The target is a lytic transglycosylase domain-containing protein.

Target sequence: MVVAASAQSRVPERLTYAMVRAESAGDPTALSRTGAMGLMQLMPQTARAYRVDDPYDPWQNLVGGTRYLHDLLARYHGNVTLAVAAYNAGPRAVDRYRGIPPFTETRAYVSRVLRDLGS

Starting minibinder sequence: MTEEELRLADEAFDRYEREHGDQNLTEDEELAILGNLLHELMKAAGLPTGYPGFFDELMDVIEEVKRRRNQ

All structures and effects on binding described here are computed, not measured.

## Mutant 1: position 56

With isoleucine in place of the binder's Asp56, the design is a far poorer predicted binder. At the start of helix 3, the aspartate forms a salt bridge with target Arg92 and hydrogen-bonds to the backbone of Arg92 and Ala93. Isoleucine's side chain can do neither, which may be why no reliable pose emerges.

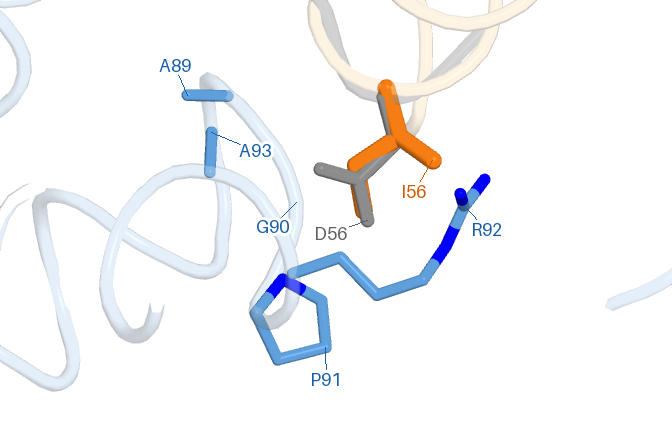
Isoleucine (orange) in place of Asp56 (gray), laid onto the earlier pose beside target Ala89 to Ala93 (blue). Here and below, any dashes link polar atoms that lie close in one sampled model; the text goes by what most predictions agree on, which may be fewer bonds.

## Mutant 2: position 55

Glycine in place of the binder's Phe55 comes out ahead in the prediction and becomes the current lead. The ring's packing against target Ala89, Phe103 and Glu105 goes, but the backbone hydrogen bond to Ala89 survives. Binder His39 now rests on target Phe103, and binder Asp28 trades target Tyr97 for a salt bridge with Arg98. Removing the ring may let the helices settle differently.

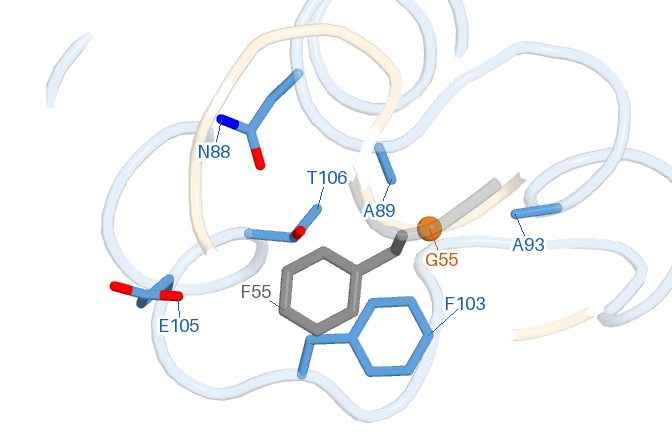
Glycine in place of Phe55, with target Ala89, Phe103 and Glu105.

## Mutant 3: position 56

Glutamate in place of the binder's Asp56 falls far behind the current lead in the prediction. The model cannot place this mutant with confidence, although the charge is unchanged. Aspartate's shorter reach probably matters for meeting both the side chain of target Arg92 and the backbone beside it.

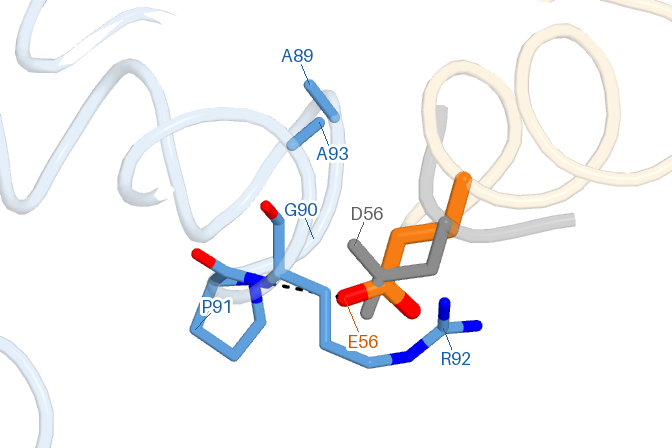
Glutamate in place of Asp56, with target Ala89 to Ala93.

## Mutant 4: position 63

Aspartate in place of the binder's Glu63 leaves predicted binding about level, and the current lead stays. Glutamate only grazes target Arg96 from helix 3, whereas aspartate makes a salt bridge with it. Binder Asp28 loses its own bridge to that arginine, so the changes may cancel.

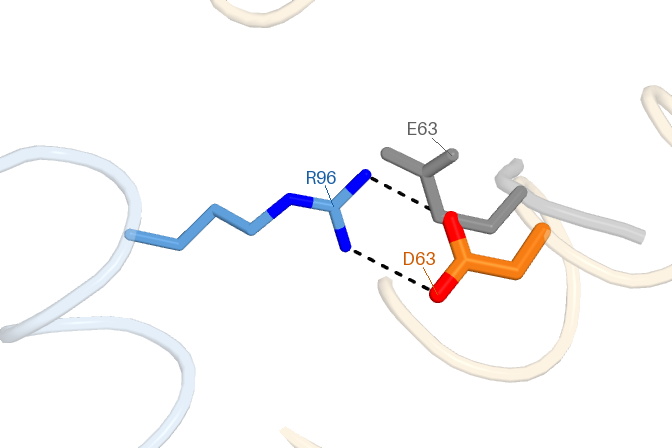
Aspartate in place of Glu63, with target Arg96.

## Mutant 5: position 43

Threonine in place of the binder's Lys43 gives a much poorer predicted binder. The lysine reaches from helix 2 to hydrogen-bond with target Thr104, while the shorter threonine holds no lasting contact. Binder Gly46 gains a backbone hydrogen bond to target Arg33. Lost reach may contribute, but these small changes hardly explain so large a drop.

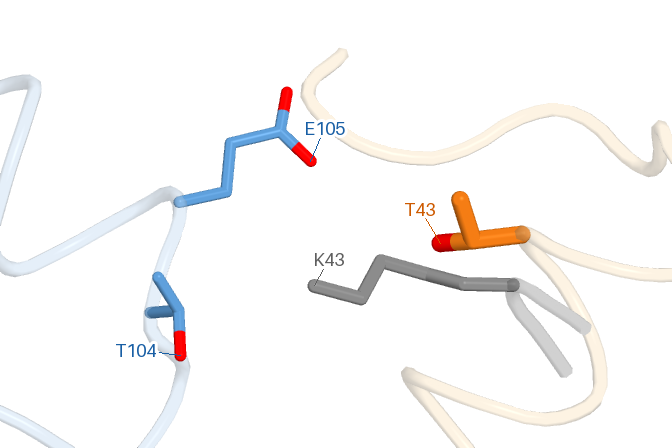
Threonine in place of Lys43, with target Thr104 and Glu105.

## Mutant 6: positions 27 and 54

This mutant has aspartate in place of the binder's Glu27 and proline in place of its Phe54, and it comes out far behind in the prediction. No dependable pose is found. In the current lead, Glu27 pairs with target Arg96, and Phe54 lies against target Asn88, Ala89 and Phe103. Shortening the acid or losing the ring could each do harm, and their effects cannot be separated.

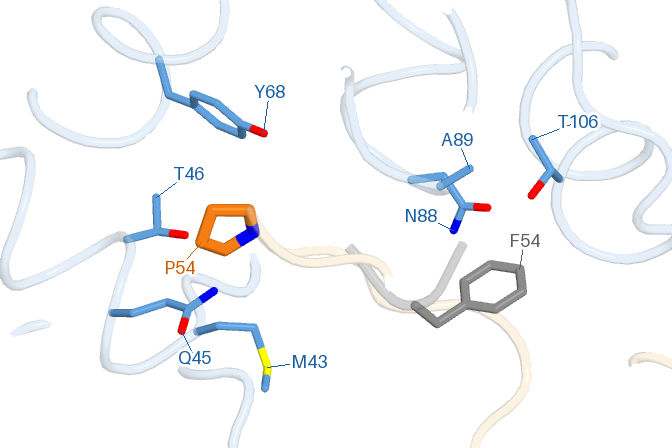
Proline in place of Phe54, laid onto the earlier pose, with target residues including Asn88 and Ala89.

## Mutant 7: positions 47 and 51

With phenylalanine in place of the binder's Leu47 and glycine in place of its Tyr51, the design is a far better predicted binder. Both loop swaps carry forward into the current lead. Leu47 only brushes target Arg33, and the phenylalanine has no steady partner on the target. Tyr51 packs against target Thr34 and Met43, while glycine just skims Thr34 and Asn88.

Along helix 2, binder Ala32 gains contacts with target Tyr97 and Pro102, and binder Asn36 bonds to the backbone of target Thr104. Binder His39 loses its packing, and binder Lys43 loses its hydrogen bond, which therefore seems dispensable. The altered loop may reseat the helix, but neither swap can be credited alone.

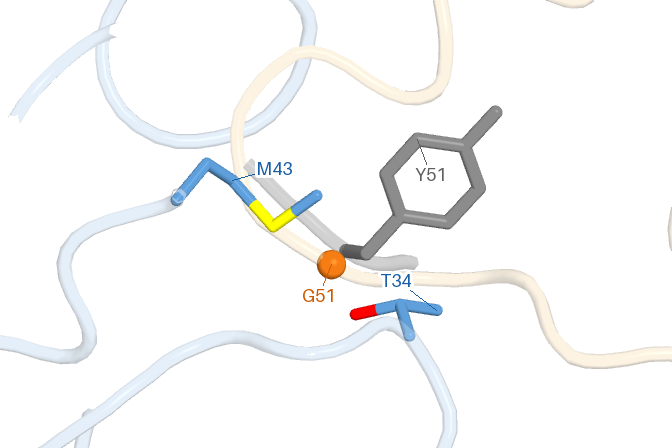
Glycine in place of Tyr51, with target Thr34 and Met43.

## Mutant 8: position 48

The prediction puts serine in place of the binder's Pro48 far behind the current lead. Serine keeps the packing against target Arg33 and Thr34 and even adds a hydrogen bond to the Arg33 backbone. The contacts do not account for the drop, though proline's rigidity may help shape the binder's loop.

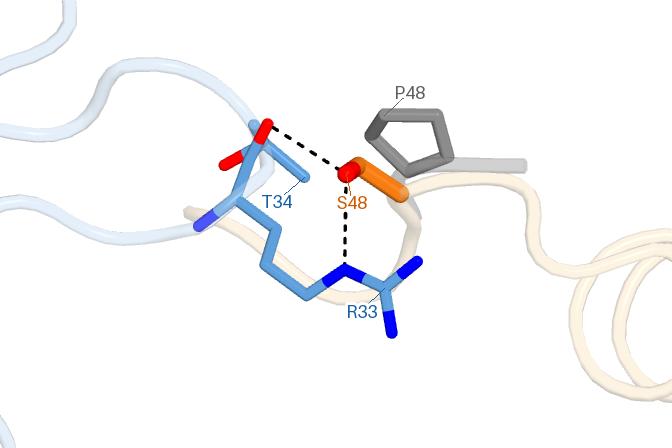
Serine in place of Pro48, with target Arg33 and Thr34.

## Mutant 9: position 56

Proline in place of the binder's Asp56 makes a far poorer predicted binder. Its pose is uncertain. Proline has no carboxylate for target Arg92 and no backbone NH, so it probably also gives up the backbone hydrogen bond to target Ala89.

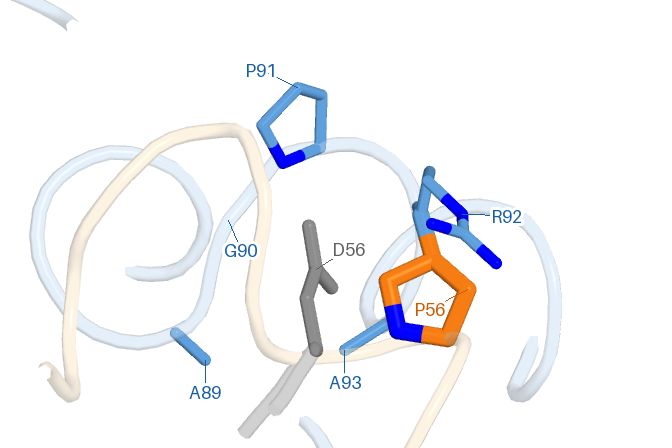
Proline in place of Asp56, with target Ala89 to Ala93.

## Mutant 10: position 59

Tyrosine in place of the binder's Met59 lands far behind in the prediction. Both residues pack from helix 3 against target Ala93 and Arg96. Farther away, however, binder Asn36 loses its bond to the backbone of target Thr104, and binder Pro52 comes off target Met43. The stiff ring may shift the binder where flexible methionine can adapt.

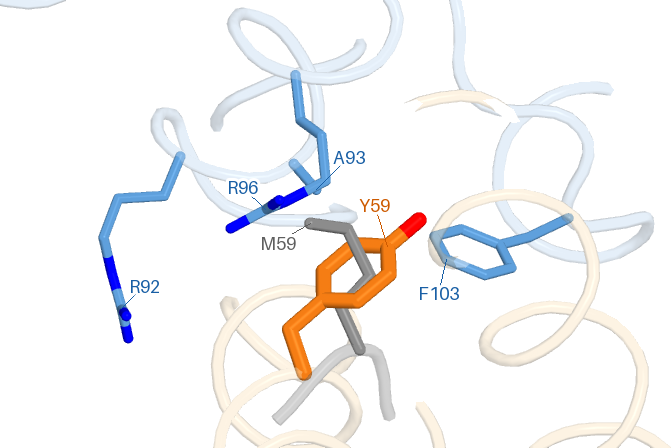
Tyrosine in place of Met59, with target Arg92, Ala93, Arg96 and Phe103.

## Mutant 11: position 39

The mutant with arginine in place of the binder's His39 is a much poorer predicted binder. The histidine, on helix 2, makes only slight contact with target Glu105. Arginine could in principle pair with that acid, yet no convincing pose results. The contacts leave this unexplained, although the longer side chain may lack room.

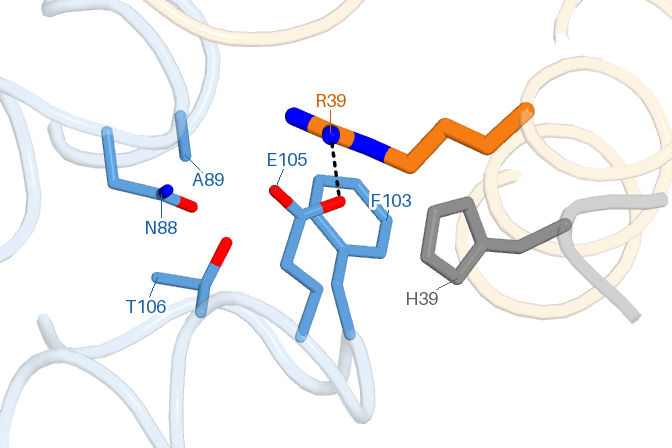
Arginine in place of His39, with target residues including Phe103 and Glu105.

## Mutant 12: position 52

Tyrosine in place of the binder's Pro52 comes out far behind in the prediction. The proline sits against target Gln41 and Met43, in the loop leading into helix 3, and the mutant has no trustworthy pose. A large ring may crowd this spot, and the loop may also miss proline's constraint.

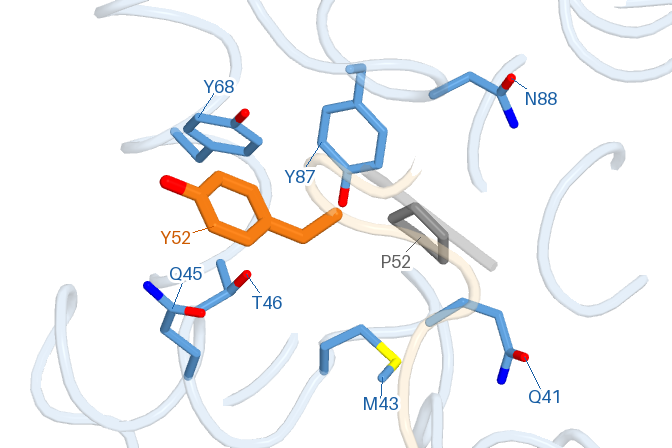
Tyrosine in place of Pro52, with target residues including Gln41, Met43 and Tyr87.

## Mutant 13: position 31

With alanine in place of the binder's Leu31, the design is a poorer predicted binder. Leucine packs from helix 2 against target Arg96 and Tyr97. Alanine still touches Tyr97 and gains a backbone hydrogen bond to it, but binder Ala32 loses its equivalent bond. The cost probably lies in alanine being too short to cover Arg96.

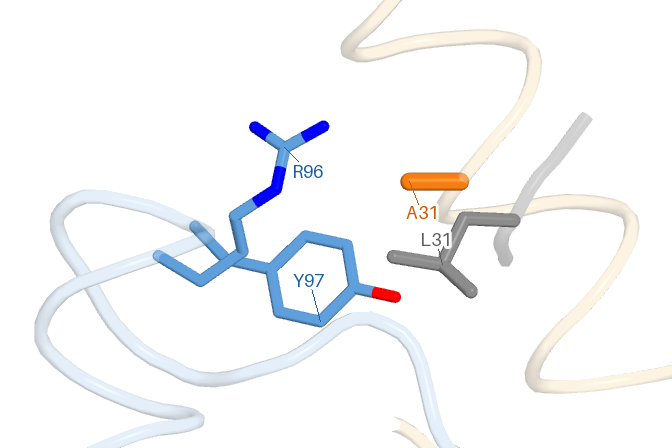
Alanine in place of Leu31, with target Arg96 and Tyr97.

## Mutant 14: position 56

Tyrosine in place of the binder's Asp56 trails the current lead by a wide margin in the prediction. As with isoleucine, glutamate and proline, the model finds no reliable placement. Together these mutants suggest that the site at target Arg92 and Ala93 needs both aspartate's negative charge and its small size.

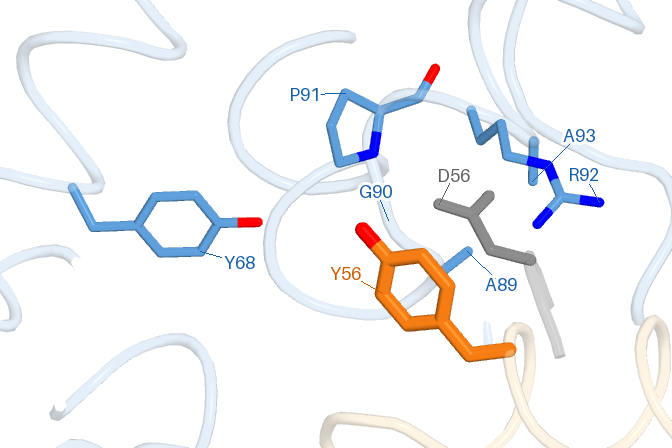
Tyrosine in place of Asp56, with target Tyr68 and Ala89 to Ala93.

## Mutant 15: position 36

Leucine in place of the binder's Asn36 yields a far poorer predicted binder. The asparagine, on helix 2, hydrogen-bonds to the backbone of target Pro102 and Thr104 and rests against Phe103. Leucine is similar in size but cannot make those bonds, a likely reason that its pose remains unresolved.

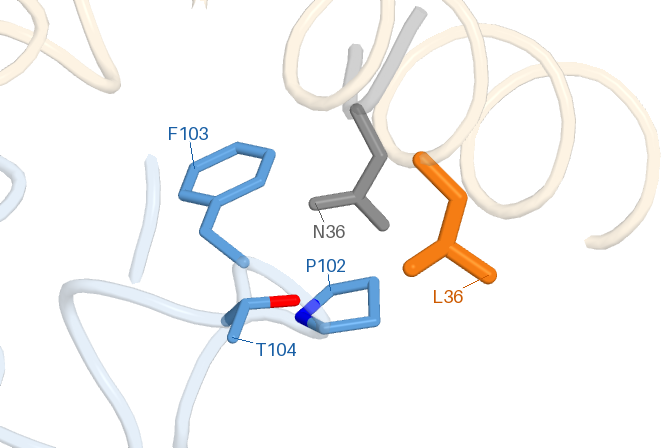
Leucine in place of Asn36, with target Pro102, Phe103 and Thr104.

## Mutant 16: position 35

Isoleucine in place of the binder's Gly35 comes out far ahead in the prediction and becomes the current lead. Glycine scarcely reaches target Phe103, whereas isoleucine packs against it, probably filling a hydrophobic gap and perhaps steadying helix 2. Binder Phe54 and Asp56 gain backbone hydrogen bonds to target Asn88 and Arg92, respectively. Some packing is lost, between binder Leu31 and target Tyr97 and between binder Met59 and target Arg96.

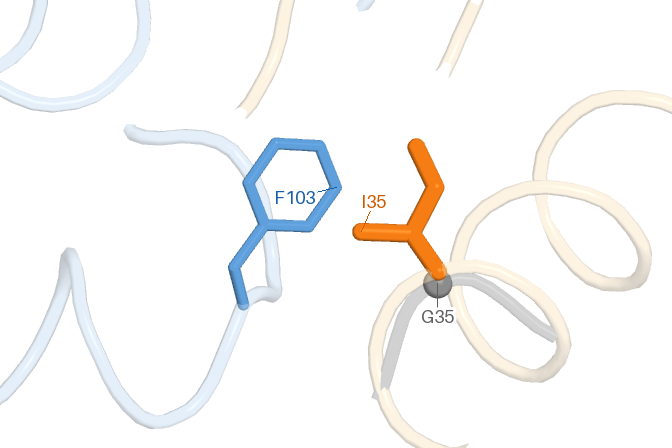
Isoleucine in place of Gly35, with target Phe103.

## The final design

The best design overall carries Ile35, Phe47, Gly51 and Gly55. It is a far better predicted binder than the starting design, and its interface is modelled with confidence.

Final sequence: MTEEELRLADEAFDRYEREHGDQNLTEDEELAILINLLHELMKAAGFPTGGPGFGDELMDVIEEVKRRRNQ

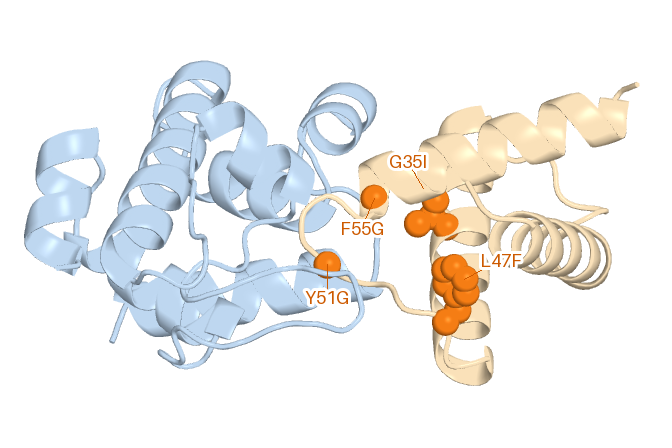
The final complex, with the target pale blue, the binder pale orange and side chains that differ from the start as orange spheres.

## What the target wants

The predictions favor a binder whose residues 53 to 56 make backbone hydrogen bonds with target Asn88 and Ala89, with aspartate at 56 engaging target Arg92 and the backbone beside it. Glycine is preferred to phenylalanine at binder position 55, while binder Phe54 supplies aromatic packing. Binder Asp60 pairs with target Arg92, and binder Asp28 and Glu63 with target Arg96. Either acid serves at 63.

Along binder helix 2, the predictions favor isoleucine at 35 against target Phe103, asparagine at 36 for the neighboring target backbone, and leucine at 31 over target Arg96. In the binder's loop, they favor prolines at 48 and 52, along with Phe47 and Gly51, which are tested only as a pair.

The swaps to avoid in the binder, on these predictions, are replacing Asp56 even with glutamate, making position 36 hydrophobic, shortening Leu31 or Lys43, and putting arginine at 39 or tyrosine at 52 or 59. Aspartate at 27 combined with proline at 54 is also disfavored.